# Reading a Thiamine-Phosphate Synthase Binding Site, Round by Round

An acidic residue stands out on a helix of this target, because most of the charged residues around it are basic. The target is a secondary thiamine-phosphate synthase enzyme, and the binder is an antibody Fv with one heavy-chain and one light-chain domain. No laboratory affinity measurement supports what follows: structures and outcomes alike are computed.

Target sequence: MIKTITVKTNRQTELVDITDQVAPLVAGVESGICFLYCPHTTAGIIINEGADPAVADDVISVLNHFVPWKFSYKHLEGNSPAHVKAVLTGPGTFVFIENGKLKLGTWQRIFFAEYDGPRTRKIYVKVMADK

Starting binder: VH: QVQLQQSDAELVKPGASVKISCKASGYTFTSQYMHWVKQKPEQGLEWIGYIDPDNDSTKYNEKFKGKATLTADKSSSTAYMQLNSLTSEDSAVYFCKMNYVPYWGQGTTLTVSS VL: DIVMTQSQKFMSTSLGNRVSVTCKASQNVDEILAWFQQKPGQSPKTLIYSADERFSGVPDRFTGSGSGTDFTLTINNVQSEDLAEYFCQQQNVAPRTFGGGTKLEIK

Predicted starting complex, target first:
Amino acid sequence: MIKTITVKTNRQTELVDITDQVAPLVAGVESGICFLYCPHTTAGIIINEGADPAVADDVISVLNHFVPWKFSYKHLEGNSPAHVKAVLTGPGTFVFIENGKLKLGTWQRIFFAEYDGPRTRKIYVKVMADK
Amino acid sequence: QVQLQQSDAELVKPGASVKISCKASGYTFTSQYMHWVKQKPEQGLEWIGYIDPDNDSTKYNEKFKGKATLTADKSSSTAYMQLNSLTSEDSAVYFCKMNYVPYWGQGTTLTVSS
Amino acid sequence: DIVMTQSQKFMSTSLGNRVSVTCKASQNVDEILAWFQQKPGQSPKTLIYSADERFSGVPDRFTGSGSGTDFTLTINNVQSEDLAEYFCQQQNVAPRTFGGGTKLEIK
């Protein structure tokens, strides 16, 4: 019913392309919706361009600029920037399924957004097939 | 009716190249990834890689980079795998497969013999 | 590379029995695993994707289970047409490696 994907992250802030881990989970589905959910308060899921790695670098750079690590945060664990970035990106998304394939645009990939790594994280995947 | 029809068996000399075809029918060719798999009796099954015929993006098993080249022709609904610099280690049955249906192509036997 | 081990290369059973084919991954592959059937002289056929999901048209006597590193394909009420070799494949990390196969014989 609900499947779990494990994502190992290696840096404090990182976008990890998880598209190839998700795609096999929908292989037998003629049509439907693939829901992705990040159960972590310091990470998120985004869909954006995967062809040019500079796009991911720019996303990270701008997020770090708007939500700097050095600031007067009240949270005692010291990772408020990660919590704020997670709020901005959101905890989940969905992709339509057609003929066993994720219905992504030509340049779209699914990224796990790590904001407080390195960590071993998980994502929940729920596939809802059309009748 | 969905069908994957592969090209006929090949007998080739070491050092040559071969291009194996996989013609798809009964579905929209660009709607599915096309995977290629090698089978040898003593070594079992090996995943070679896939191509997305919609945008020609590919992913390869590192072991087959430089050995195999995957292409697709939308106009003929045909996927291709070219194998270069053949040796006796390349003698095998090669399959194409897609994700949506349980059936694979019928296989293409390649024999590399001096 | 993730090594997929099917420790039993051969299995023998009788019609109507329940048989279990096992597959062990050298590291976590979550639930991103498929099972294939290859009958003598034929091309393989995919039975199971996502560890426990049957493809359309696959009899419900075939069931997949497991997660992480340990996976099982169970065949209930074995039929004569189930004489085949069965392979697992992890699809979590490229290269998507296969197990060595388990040949099922019916006596």

Binder residues are numbered sequentially along each chain. The acid is target D20, and the basic residues nearby are K3, K101 and R109. In the starting model, heavy-chain Y50 and K59 hold D20, heavy-chain D52 pairs with K101, and light-chain D52 pairs with K3. Each round applies its substitutions to the best design so far, the parent sequence.

## Round 1: heavy-chain S31Y + D52Q, light-chain I32M

What happens when S31Y in CDR-H1, D52Q in CDR-H2 and I32M in CDR-L1 arrive together?

Prediction: the modelled interface deteriorates sharply, and the parent sequence stays. Heavy-chain D52 had a salt bridge with K101, S31 sat at the edge of E98, N99 and K101, and light-chain I32 packed against Q21, P24 and L25. The variant yields no reliable pose, so its new contacts are unknown. Glutamine's lack of charge opposite K101 is one plausible cost.

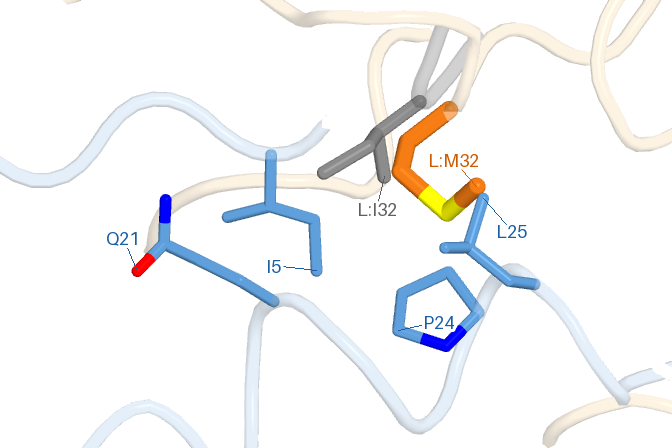
Light-chain I32M laid onto the earlier design's pose, with target I5, Q21, P24 and L25; the old side chain is gray, the new one orange and the target residues blue. Throughout, dashed lines are the polar contacts of just the one model drawn; the text counts only contacts that most of the models share.

## Round 2: heavy-chain S31D + N55D

Can two new acids, S31D in CDR-H1 and N55D in CDR-H2, help?

Prediction: the variant is far less likely to bind, by the model, and is set aside. S31 lay near E98, N99 and K101, while N55 only grazed T106. Again no dependable pose emerges. An acid at 31 may be repelled by E98, though the pair cannot be separated.

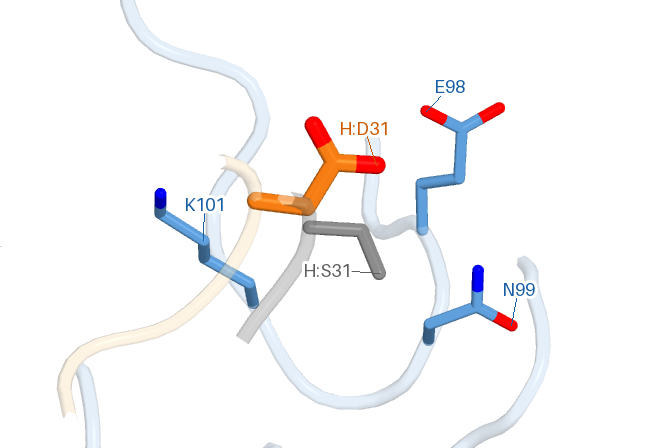
Heavy-chain S31D laid onto the earlier design's pose, with target E98, N99 and K101.

## Round 3: heavy-chain Y100F, light-chain D30I + Y49P

How does the model judge Y100F in CDR-H3 with D30I in CDR-L1 and Y49P in the light-chain framework?

Prediction: much worse, so the parent sequence is unchanged. Y100 had packed on V29, E30, N99 and G100; D30 hydrogen-bonded to T6 and touched T4 and I5; Y49 covered L25, A27 and G28. The new pose is too uncertain to read. Isoleucine cannot replace D30's side-chain hydrogen bonds, which probably contributes.

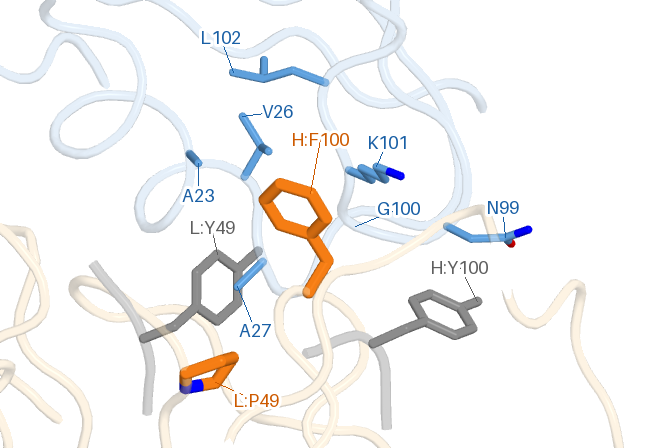
Heavy-chain Y100F and light-chain Y49P laid onto the earlier design's pose, with target A23, V26, A27, N99, G100, K101 and L102.

## Round 4: heavy-chain Y100W + P102G, light-chain F55Y

What if CDR-H3 takes Y100W and P102G while CDR-L2 takes F55Y?

Prediction: the modelled interface improves, and this triple becomes the parent sequence. W100 now packs on D20, A23 and P24 instead of the loops Y100 touched. Y55 keeps G28 but loses A27, as does light-chain Y49; position 102 has no steady contact before or after. Elsewhere, heavy-chain D54 gains a hydrogen bond to T106 and N99 one to the backbone of G100, although K59 now sits near like-charged R109. Tryptophan's large aromatic surface suits A23 and P24, a likely but unisolated contribution.

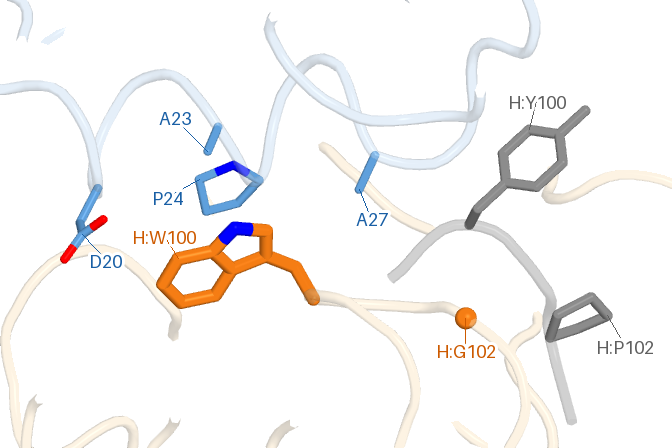
Heavy-chain Y100W and P102G, with the old binder laid onto the new pose and target D20, A23, P24 and A27.

## Round 5: heavy-chain D52E + D54Y

Within CDR-H2, does D52E, which keeps the charge, tolerate D54Y beside it?

Prediction: the modelled interface deteriorates greatly; the parent sequence holds. D52 made a salt bridge with K101, and D54 bonded to and packed on T106. No trustworthy pose shows what replaces them. Since E52 is still acidic, the extra length there or the bulk at 54 may be the problem.

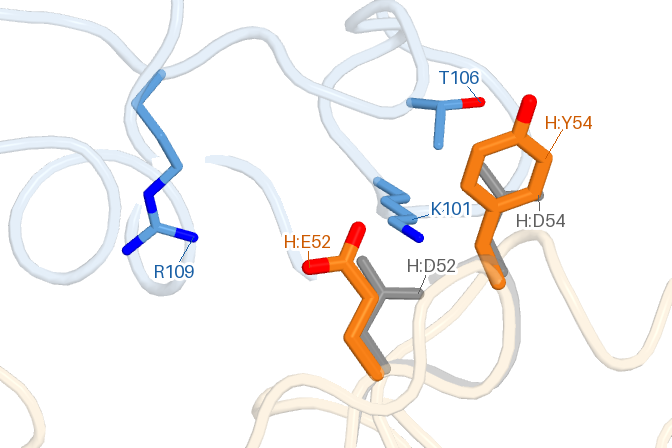
Heavy-chain D52E and D54Y laid onto the earlier design's pose, with target K101, T106 and R109.

## Round 6: heavy-chain W100K, light-chain E31Y + S50G

Could W100K in CDR-H3 work alongside E31Y in CDR-L1 and S50G in CDR-L2?

Prediction: binding becomes far less likely, by the model, and nothing is carried forward. W100 had packed on D20, A23 and P24. E31 touched K3 and hydrogen-bonded to the backbone of T4, while S50 hydrogen-bonded to K3 and packed on L25. The variant's pose is unreliable. A charged lysine is probably a poor match for nonpolar A23 and P24, even with D20 nearby.

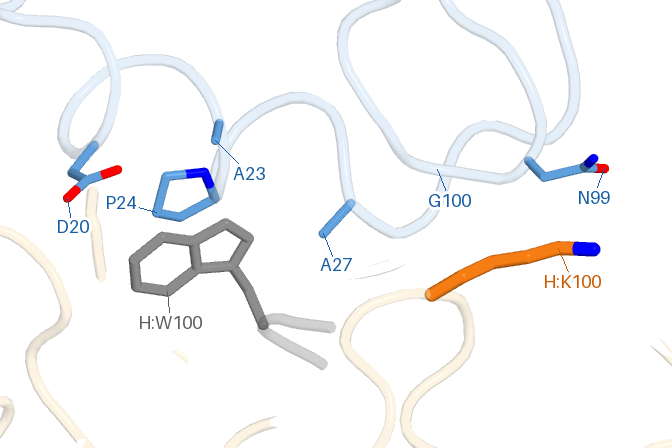
Heavy-chain W100K laid onto the earlier design's pose, with target D20, A23, P24, A27, N99 and G100.

## Round 7: light-chain Y49F + Y55L

Do the light-chain aromatics matter if Y49F enters the framework and Y55L enters CDR-L2?

Prediction: the outcome is far worse, and the parent sequence remains. F49 keeps L25 and G28 and adds V29, but L55 loses Y55's packing on G28. On the heavy chain, D54 loses T106 and N55 loses W107, while K59 moves away from R109. Losing the aromatic ring at 55 may matter; the contacts do not explain the distant heavy-chain losses.

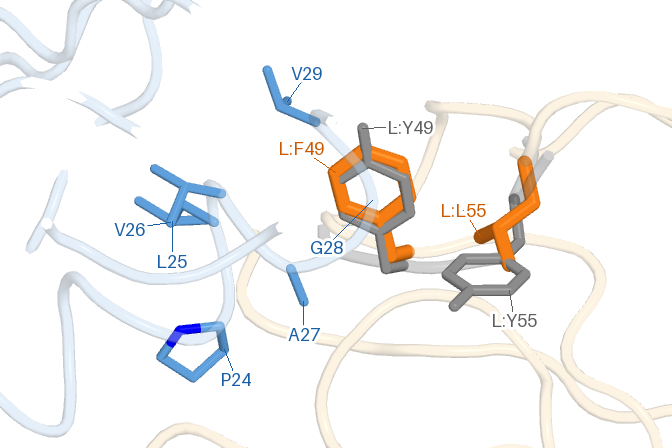
Light-chain Y49F and Y55L, with target P24, L25, V26, A27, G28 and V29.

## Round 8: heavy-chain Y50N + W100F, light-chain D52W

What follows from Y50N in CDR-H2, W100F in CDR-H3 and D52W in CDR-L2?

Prediction: the modelled interface deteriorates, so the parent sequence stays. N50 loses Y50's hydrogen bond and packing on D20. F100 keeps A23 and P24 and reaches A27, but leaves D20. W52 packs on K3 where D52 had a salt bridge; light-chain E53 picks up a salt bridge to K3, but S50 loses its backbone hydrogen bond there and Y49 loses L25. The weaker hold on D20 is a reasonable suspect.

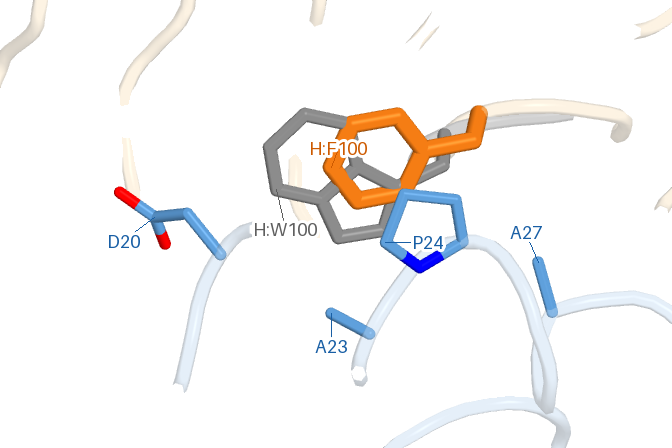
Heavy-chain W100F, with target D20, A23, P24 and A27.

## Round 9: light-chain N28S + D30N + E53Y

Can smaller N28S and uncharged D30N in CDR-L1 pair with E53Y in CDR-L2?

Prediction: less likely to bind, by the model; the substitutions are dropped. S28 loses N28's hydrogen bond to T6. N30 still bonds to T6's backbone and packs on I5, but other contacts with T4 and T6 vanish. Y53 gains packing on K3, while E31 loses its bond to T4's backbone. Fewer hydrogen bonds along this strand probably outweigh the gain.

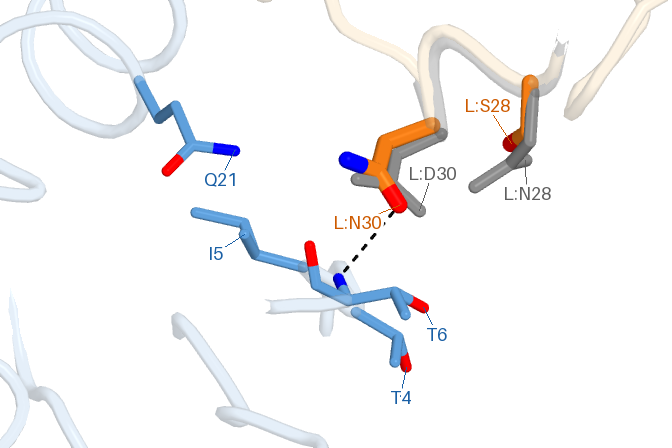
Light-chain D30N and N28S, with target T4, I5, T6 and Q21.

## Round 10: light-chain N28T + Q91I + N92V

Does N28T in CDR-L1 fare well with two nonpolar residues, Q91I and N92V, in CDR-L3?

Prediction: the modelled interface gets worse, leaving the parent sequence in place. T28 has no steady contact where N28 bonded to T6. I91 still packs on P24, and V92 packs on Q21 but cannot keep N92's hydrogen bond. Lost polar contacts are the likeliest reason.

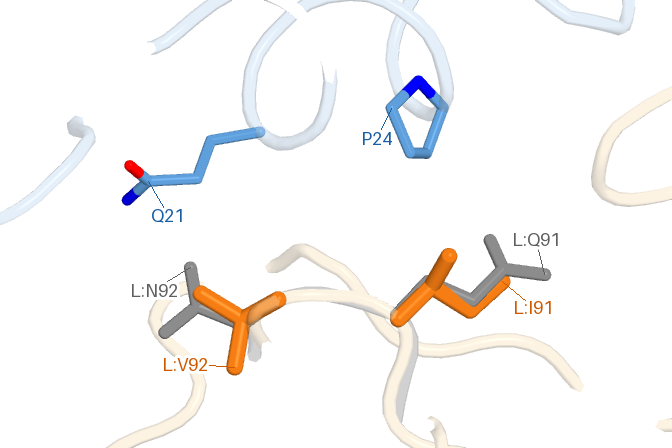
Light-chain Q91I and N92V, with target Q21 and P24.

## Round 11: light-chain A94S + R96L

In CDR-L3, what do A94S and R96L do as a pair?

Prediction: the design is more likely to bind, by the model, and it becomes the parent sequence. Yet R96 had a salt bridge with D20 and L96 makes no steady contact; position 94 touches nothing in either version. Heavy-chain K59 also moves clear of R109. Relief of that like-charge closeness may help, but the contacts do not fully explain the gain.

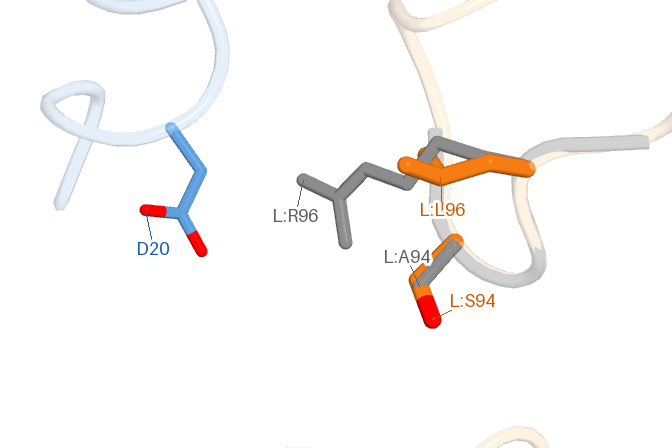
Light-chain R96L and A94S, with target D20.

## Round 12: heavy-chain S31D + W100Y, light-chain Q91L

Can S31D in CDR-H1, W100Y in CDR-H3 and Q91L in CDR-L3 build on the parent sequence?

Prediction: the modelled interface deteriorates, and the parent sequence is kept. D31 retains the backbone hydrogen bond to K101, and L91 still packs on P24. Y100 keeps A23 and P24 and trades packing on D20 for a hydrogen bond, while heavy-chain Y33 stops packing on K101. Tyrosine's smaller aromatic surface may be a cost that the new bond does not repay.

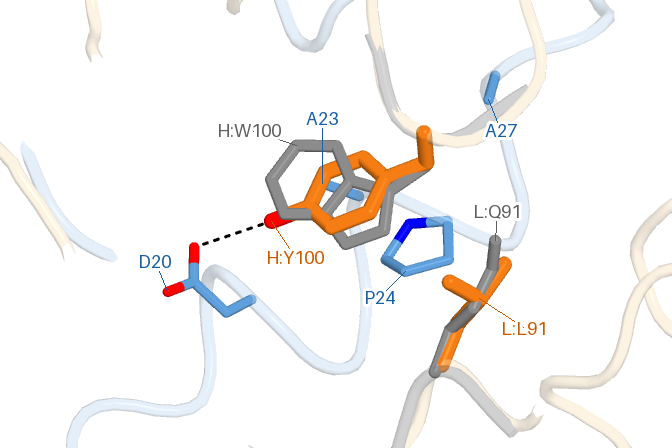
Heavy-chain W100Y and light-chain Q91L, with target D20, A23, P24 and A27.

## Round 13: heavy-chain Y50F + N99I, light-chain D52N

What if Y50F in CDR-H2, N99I in CDR-H3 and D52N in CDR-L2 each remove a polar or charged group?

Prediction: far worse, with no change to the parent sequence. Y50 bonded to and packed on D20, N99 bonded to G100's backbone, and light-chain D52 paired with K3. No confident replacement pose is available. Phenylalanine lacks the hydroxyl needed for Y50's side-chain hydrogen bond, a probable part of the loss.

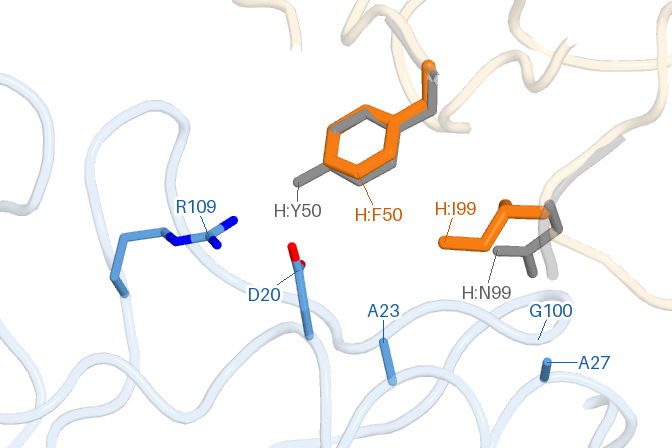
Heavy-chain N99I and Y50F laid onto the earlier design's pose, with target D20, A23, A27, G100 and R109.

## Round 14: heavy-chain T30V + Q32T + D54A

How do T30V and Q32T in CDR-H1 behave with D54A in CDR-H2?

Prediction: the modelled interface deteriorates sharply, and the parent sequence survives. V30 stays at the margin of K101, as T30 did. T32 loses Q32's hydrogen bond to the backbone of N99, and A54 loses all steady contact with T106. Nearby, Y50 no longer packs on D20, and N55 loses both T106 and W107. Alanine's missing polar group likely contributes.

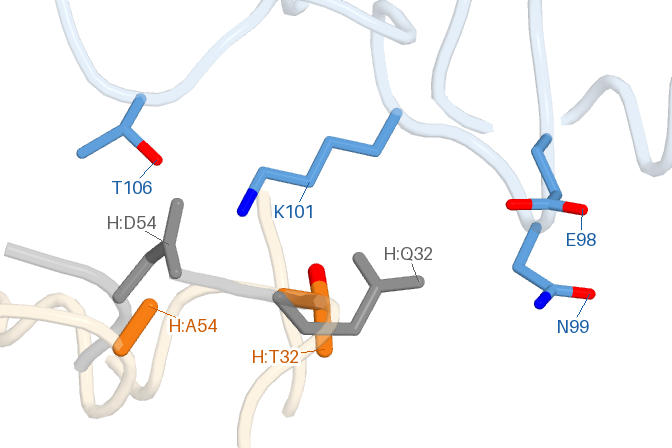
Heavy-chain Q32T and D54A, with target E98, N99, K101 and T106.

## Round 15: heavy-chain N55D, light-chain V29I + Y55F

Is N55D in CDR-H2 acceptable with V29I in CDR-L1 and Y55F in CDR-L2?

Prediction: far less likely to bind, by the model, so the parent sequence stands. D55 loses N55's hydrogen bond to T106's backbone and its packing on W107. I29, like V29, has no steady contact, and F55 still packs on G28. Heavy-chain S31, Y33 and D54 also lose hydrogen bonds to K101, R109 and T106. The added charge at heavy-chain 55 may disturb this edge.

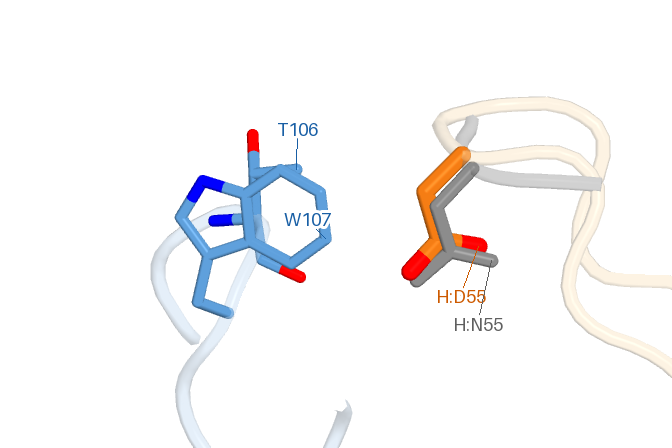
Heavy-chain N55D, with target T106 and W107.

## The overall best

The best design is the parent sequence from round 11, which also carries the round 4 substitutions. It is predicted to be far better than the start, with a confident modelled interface.

Final binder: VH: QVQLQQSDAELVKPGASVKISCKASGYTFTSQYMHWVKQKPEQGLEWIGYIDPDNDSTKYNEKFKGKATLTADKSSSTAYMQLNSLTSEDSAVYFCKMNWVGYWGQGTTLTVSS VL: DIVMTQSQKFMSTSLGNRVSVTCKASQNVDEILAWFQQKPGQSPKTLIYSADERYSGVPDRFTGSGSGTDFTLTINNVQSEDLAEYFCQQQNVSPLTFGGGTKLEIK

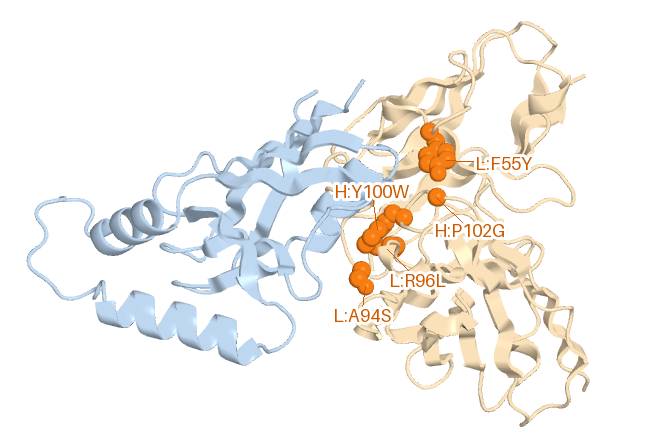
The whole final complex, with the target pale blue, the binder pale orange and the side chains that differ from the start shown as orange spheres.

## What this target wants from a binder

Every round combines substitutions, so these lessons describe what the predictions favor, not proven single effects.

At heavy-chain 100, they favor tryptophan against D20, A23 and P24; designs with tyrosine, phenylalanine or lysine there rank lower. Heavy-chain Y50 suits D20 with both its ring and its hydrogen bond, and K59 adds a salt bridge.

Basic target residues call for acids: heavy-chain D52 for K101 and light-chain D52 for K3. Charge alone may not suffice, since the design with heavy-chain D52E also falls. Polar side chains serve the edges: heavy-chain Q32 at N99, N99 at G100, and D54 and N55 at T106. Both designs with N55D fare far worse.

On the light chain, N28, D30 and E31 hold the T4 to T6 strand, N92 holds Q21, and S50 supports K3. I32 and Y49 offer nonpolar or aromatic cover near L25, and an aromatic residue at 55 keeps G28.

Avoid trading these polar contacts for nonpolar bulk, or placing lysine at heavy-chain 100. Treat light-chain R96 with care: its salt bridge looks useful, yet the predictions favor the pair that removes it.